# Antibody Fv variants against a DUF3052 domain-containing protein

Target, a DUF3052 domain-containing protein from Actinomycetota: MSVISKLQIKPGQSVVVLGKPDDVQLEIEAAGDAAAADAVLAFVTTSGDLLGTDAQAALAAARRDALAWVAYPKGGKLGTDLNRDTLAAALSERGVRPVRQVAIDDTWSALRFRPGD

Starting Fv, with VH and VL each numbered sequentially: VH: EVQLVQSGAEVKKPGASVKVSCKASGYTFSSYTMHWVRQAPGQGLEWIGYIATVLGIPTYARKFQGRVTMTADTSTSTVYMELSSLRSEDTAVYYCARAYGADHYYLDYWGQGTLVTVSS VL: DVQVTQSPSSLSASVGDRVTITCRSSQSLLEDDGINYLSWYLHKPGKAPQLLIYEASNRASGVPDRFSGSGSGTDFTLTISSLQPEDFATYYCQQSYQAFYTFGQGTKVEIK

In silico complex, binder last:
Amino acid sequence: MSVISKLQIKPGQSVVVLGKPDDVQLEIEAAGDAAAADAVLAFVTTSGDLLGTDAQAALAAARRDALAWVAYPKGGKLGTDLNRDTLAAALSERGVRPVRQVAIDDTWSALRFRPGD
Amino acid sequence: EVQLVQSGAEVKKPGASVKVSCKASGYTFSSYTMHWVRQAPGQGLEWIGYIATVLGIPTYARKFQGRVTMTADTSTSTVYMELSSLRSEDTAVYYCARAYGADHYYLDYWGQGTLVTVSS
Amino acid sequence: DVQVTQSPSSLSASVGDRVTITCRSSQSLLEDDGINYLSWYLHKPGKAPQLLIYEASNRASGVPDRFSGSGSGTDFTLTISSLQPEDFATYYCQQSYQAFYTFGQGTKVEIK
């Protein structure tokens, strides 16, 4: 299954990709305005990156109930202090809730967020 | 060697609060989450929540939202769970338990347990 | 919230018996990475719980070969192939899907 299909992105939907490392291969590169995109995928490496503009754009997308994904390194790779549970806790405090996890590749997983209740 | 050492037993009256500590050693404290689980007499295990120790940010089970507060002190490698507005049904053994590392979401090491008795 | 339900609630067995305990989840615990977020624990009175099985089928360190876990998705089984005296305890499954954790109600294994 393609990464785009795993991210639930359908043909014709606009996608913005933020902070993607050069060695990650996706079929769709970032294009357009994150505030208007149907899908936002933001890559974060550490908990400090959750304060940055890329994470904020993903949170804004989640709050308007767009396809909002935050990618983080698996298995402590790249020196991350994040995992699924730490990312979920951090972002749930900011008004969104985790609803789905997918693997992007051997290094990256992504967690989807929707508006919190 | 991983060890989780909890504070001693507590006896409380209804309406009071209790704060249980769990001191961790033998691993990198900030790289793991710490969970709290309880067992009331004659009942099964009940998950209370966890704290992401790197961030100091907890996630609570819905049943405990509003009555539980979890905090972490990285300088002493200690987590705390405080339960307020105690009732007799809060009488239980309270356990801390570590969720192992990176992509592992199960409780591999447990504290010895702390009995909290709520009596009128 | 994801719920897990164990069956039976209790059973009586003799040393040497094969024991099977089931755990059913209200939704699939299988992620796209092929991992089932389901664990099994043993709990004896006066002791801390002990991890037996993680990710549905992997034995934790030091757990004897007589314990095995199987299943995927919504249906999971813990099997004790030949019950030993030290295995009389209460067994719990636990789901850890999507950063929220739930224990089953427990299965008490008693001496017949």

All structures and outcomes below were predicted by computation, and none was measured experimentally.

## VH contacts along the target's Arg84–Glu93 helix

VH T33I replaced a CDR-H1 threonine that grazed target Asp85 and Thr86. The variant scored far below the starting Fv, which remained the working design. Ile33 rested against target Thr86, but VH Leu55 lost target Ala90. The bulkier side chain may have changed how the helix was seated.

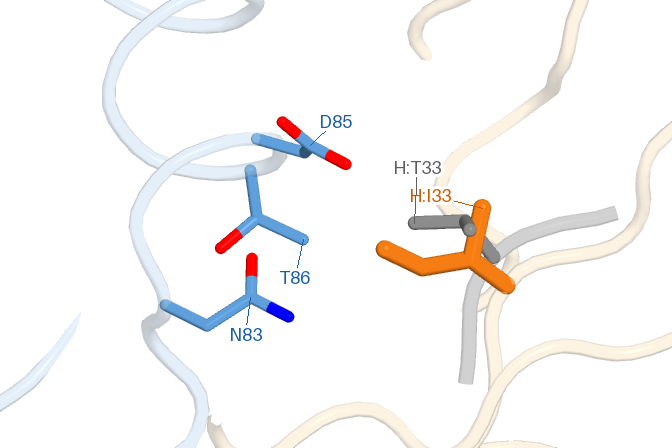
VH T33I is shown with the old side chain in gray, the new one in orange, and target Asn83, Asp85 and Thr86 in blue. Each close-up shows one of several predicted models, with close polar atoms joined by dashes; only those that persist from model to model count as bonds in the text.

In VH I57Y + Y105S, the original isoleucine lay against target Ala89, Ala90 and Glu93, while the original tyrosine covered target Asn83, Arg84 and Asp85 and hydrogen-bonded to the Arg84 backbone. This pair scored far below the working design. Tyr57 kept the same partners and Ser105 bonded to target Asp85, but the aromatic packing and backbone bond at 105 were gone. Their loss was a plausible cause, although neither mutation was tested alone.

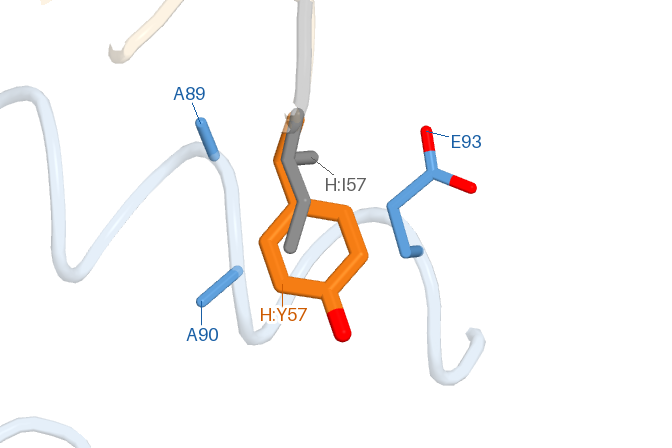
VH I57Y is shown with target Ala89, Ala90 and Glu93.

VH I57R placed a charge where isoleucine met target Ala89, Ala90 and Glu93. It scored below the working design by a wide margin. Arg57 formed a salt bridge with target Glu93 but lost Ala90, suggesting that an ion pair could not replace a compact nonpolar fit.

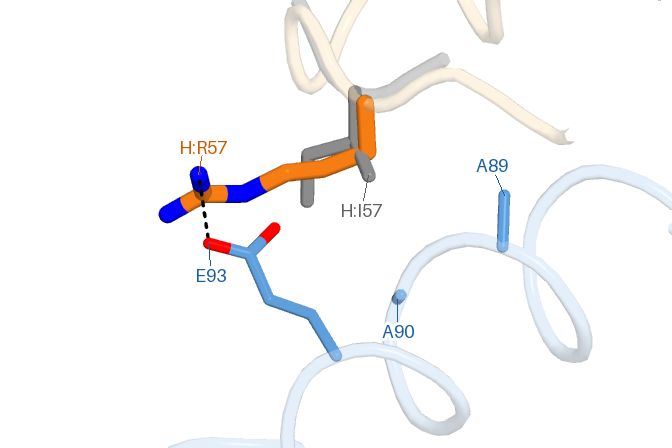
VH I57R appears beside target Ala89, Ala90 and Glu93.

## CDR-L3 and CDR-H3

VL A99Q lengthened a CDR-L3 residue that touched target Asp85. The variant scored above the working design and replaced it. Gln99 reached target Ala88 and Pro98, and backbone hydrogen bonds appeared from VH Gly101 to target Asn83 and from VL Gln98 to target Arg84. Glutamine probably engaged a surface beyond alanine's reach.

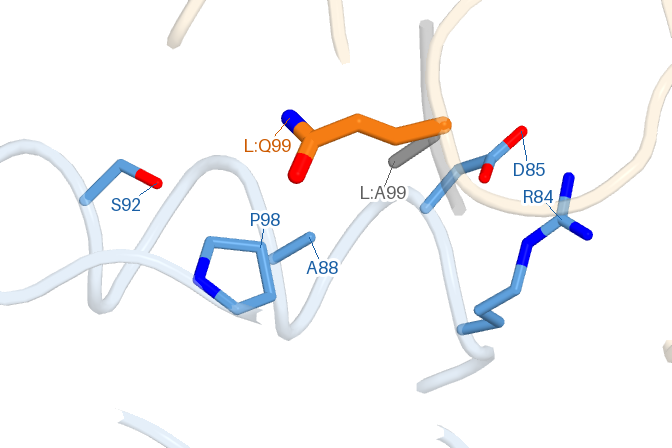
VL A99Q is shown among target Arg84, Asp85, Ala88, Ser92 and Pro98.

VH A102R altered a CDR-H3 alanine that contacted target Gly75 and bonded through its backbone to target Asn83. It scored about level with the working design and was not kept. Arg102 lay against target Gly76, and VH Gly101 lost its bond to target Asn83, so gains and losses may have balanced.

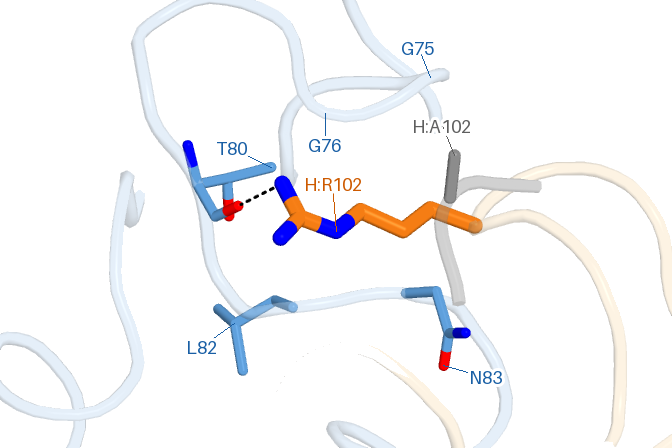
VH A102R is drawn with target Gly75, Gly76, Thr80, Leu82 and Asn83.

VH Y100W + VL Y101L changed two tyrosines, the first in marginal contact with target Asn83 and the second hydrogen-bonded to target Asp85. Together they scored far below the working design. The complex could not be modelled reliably, leaving the new contacts unknown. Leucine lacks the hydroxyl needed for the Asp85 bond, but tryptophan's bulk could also have been responsible.

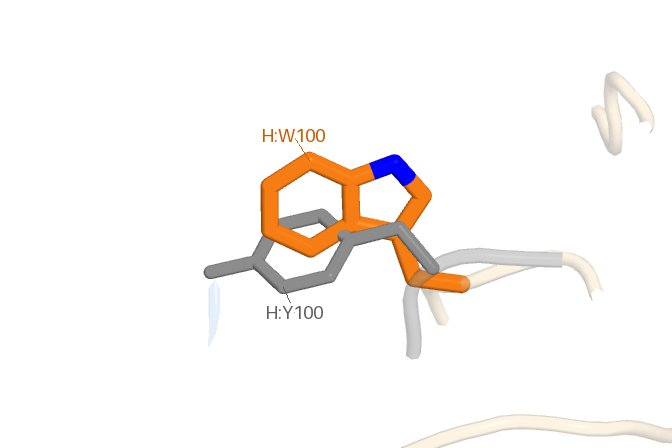
VH Y100W is overlaid on the earlier design's pose, with no target residue near enough to draw.

VH A102D + VL Y37R replaced the alanine adjoining target Gly75 and Asn83, and a CDR-L1 tyrosine that brushed target Arg84 and Gln101. The variant scored on a par with the working design, which was retained. Asp102 only skimmed target Gly75 and Gly76, and Arg37 sat near the like-charged target Arg84. A new bond from VL Gln98 to the target Val99 backbone may have offset these drawbacks.

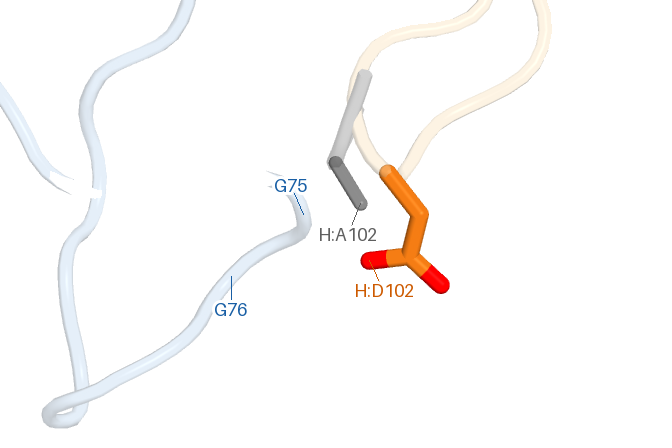
VH A102D appears with target Gly75 and Gly76.

VH A102S + VL Y101I changed that same alanine along with the tyrosine bonded to target Asp85. The result scored far below the working design, and no dependable binding geometry emerged. Because VH position 102 had accepted arginine and aspartate, suspicion fell on the loss of VL Tyr101, although no variant isolated it.

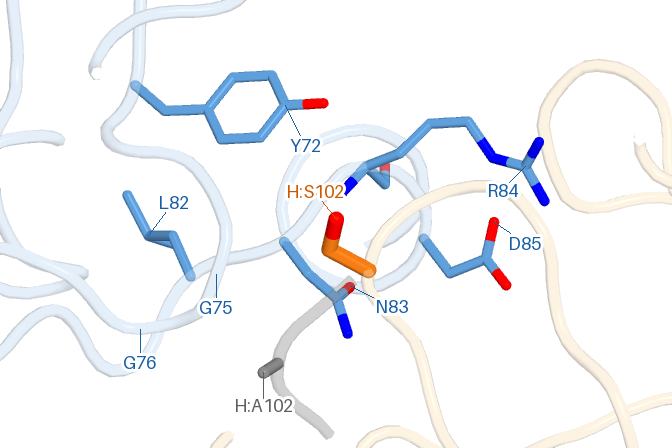
VH A102S is overlaid on the earlier design's pose, with target residues including Gly75, Gly76 and Asn83.

## CDR-L1 and CDR-H3

VL D32R + Y97N removed an aspartate that formed a salt bridge with target Lys6, touched Val102 and bonded to the Ala103 backbone, plus a tyrosine that grazed target Arg84. The variant scored far below the working design. Arg32 still touched target Val102 but approached Arg100, while Asn97 remained peripheral. The Fv shifted, separating VH Val54 from target Asp81 and VH Asp103 from target Gly75. Charge reversal beside a basic patch was the likeliest explanation, though Y97N may have contributed.

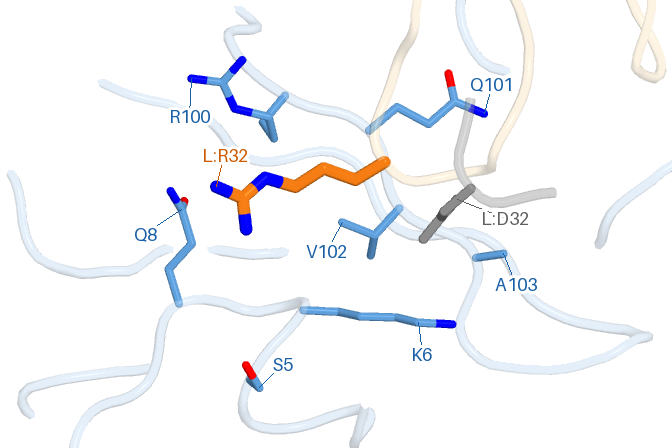
VL D32R is shown with target residues including Lys6, Arg100, Val102 and Ala103.

VH A102R + D108A revisited the alanine next to target Gly75 and Asn83 and removed an aspartate with no persistent target contact. Scoring above the working design, the pair was carried forward. Arg102 kept the backbone bond to target Asn83, VH Gly101 lost its own, and VL Gln99 gained a bond to target Ser92. Since A102R alone had been neutral, D108A appeared to matter, either independently or with the arginine. Ala108 made no stable contact, so its effect was presumably indirect.

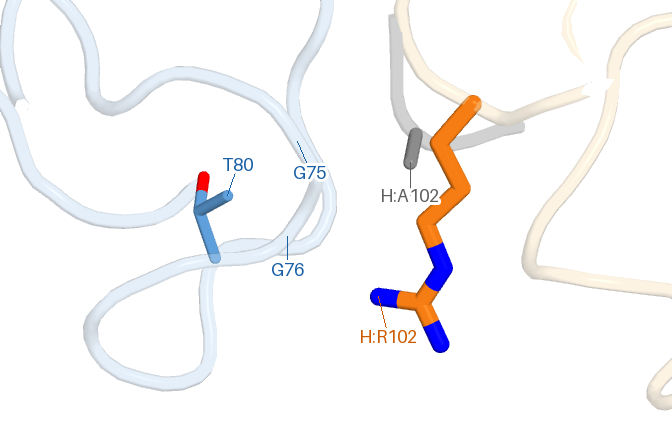
VH A102R is shown near target Gly75, Gly76 and Thr80.

VL Y37K replaced the tyrosine lightly touching target Arg84 and Gln101. It scored much the same as the working design and was set aside. Lys37 grazed target Arg84, while VH Asp103 and VL Glu31 lost their packing against target Gly75 and Gln101, respectively. As with Y37R, the tolerance suggested that this position contributed little.

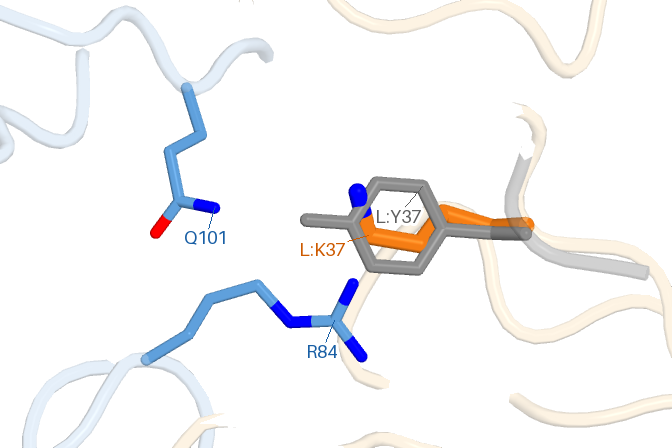
VL Y37K appears beside target Arg84 and Gln101.

## The loops surrounding the target helix

VH L55D + Y105I changed the leucine lying against target Ser47 and Ala90 and the tyrosine spanning target Asn83 to Asp85. This combination scored far below the working design. Only faint contacts remained, from Asp55 to target Ala90 and from Ile105 to target Arg84, and VL Gln99 lost its bond to target Ser92. Reduced packing at either site could have explained the decline.

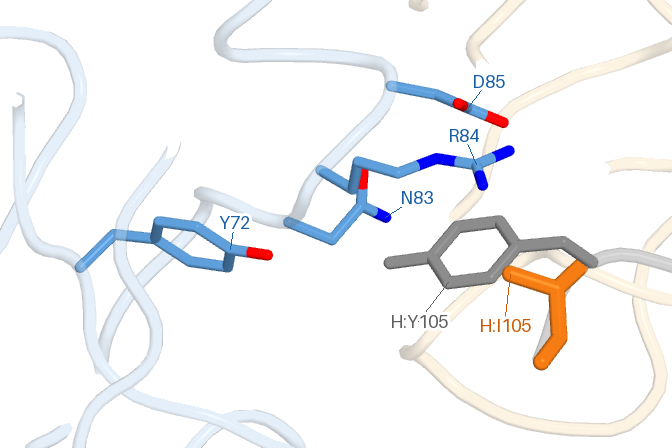
VH Y105I is drawn with target Tyr72, Asn83, Arg84 and Asp85.

VH T33P + H104K replaced the threonine bordering target Asp85 and Thr86 and a histidine without a consistent target partner. The variant scored above the working design and succeeded it. Pro33 lightly touched target Asn83, Asp85 and Thr86, Lys104 found no regular partner, and the contact with target Gly75 passed from VH Asp103 to VH Arg102. These contacts did not explain the gain. Compact proline may have fitted where isoleucine had not, but neither mutation could be credited alone.

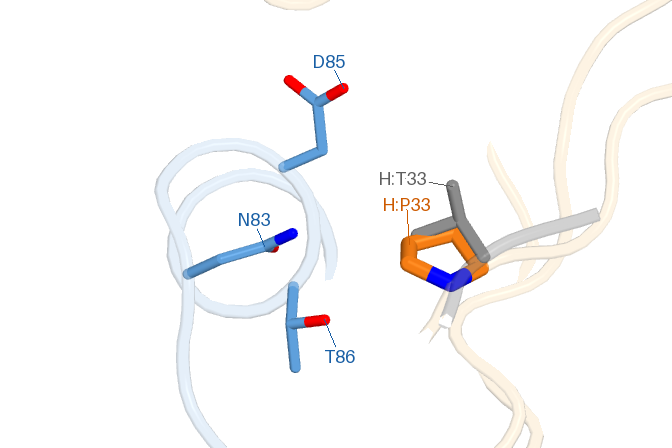
VH T33P is shown with target Asn83, Asp85 and Thr86.

VH A52N + VL Q99E altered an alanine resting on target Thr86 and the glutamine that contacted target Ala88 and Pro98 and bonded to Ser92 and the Ala88 backbone. The pair scored far below the working design. Both new residues kept their packing partners, but Glu99 made neither hydrogen bond, and VL Asp32 lost a salt bridge to target Arg100. Glutamate's lack of an amide donor probably mattered, although crowding by Asn52 could not be excluded.

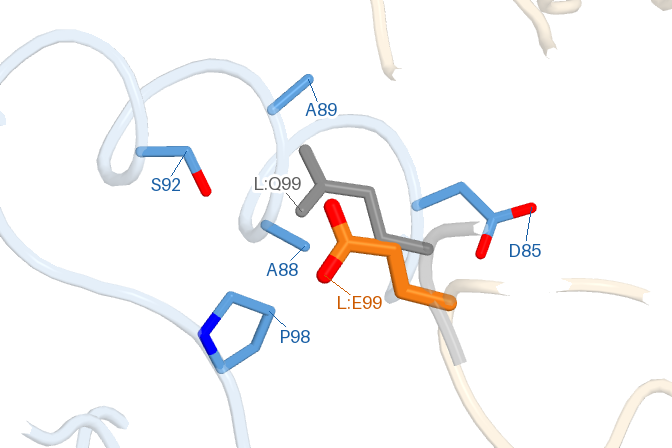
VL Q99E appears among target Asp85, Ala88, Ala89, Ser92 and Pro98.

## The complete interface

The best design carried VH T33P + A102R + H104K + D108A and VL A99Q. It scored far above the starting Fv, and its interface was predicted with confidence.

Final Fv: VH: EVQLVQSGAEVKKPGASVKVSCKASGYTFSSYPMHWVRQAPGQGLEWIGYIATVLGIPTYARKFQGRVTMTADTSTSTVYMELSSLRSEDTAVYYCARAYGRDKYYLAYWGQGTLVTVSS VL: DVQVTQSPSSLSASVGDRVTITCRSSQSLLEDDGINYLSWYLHKPGKAPQLLIYEASNRASGVPDRFSGSGSGTDFTLTISSLQPEDFATYYCQQSYQQFYTFGQGTKVEIK

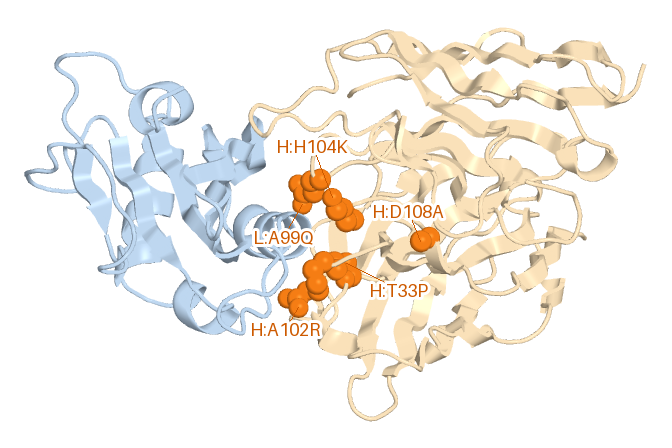
The final complex is shown with the target in pale blue, the Fv in pale orange and the mutated side chains as orange spheres.

The predictions favored a binder centered on target Asn83, Arg84 and Asp85, with tyrosines at VH 50, VH 105 and VL 101 supplying packing and hydrogen bonds, and the VL 96–98 backbone bonding to Arg84. Beside this core they favored aliphatic side chains at VH 52, 54, 55 and 57, a neutral amide at VL 99 reaching target Ala88 and Ser92, and an acid at VL 32 facing target Lys6 or Arg100. VH 102 and VL 37 tolerated varied side chains.

Isoleucine at VH 33 and arginine at VH 57 were each disfavored alone. On the less direct evidence of paired mutations, the predictions also argued against removing VH Tyr105 or VL Tyr101, placing an acid at VH 55 or VL 99, or making VL 32 positive.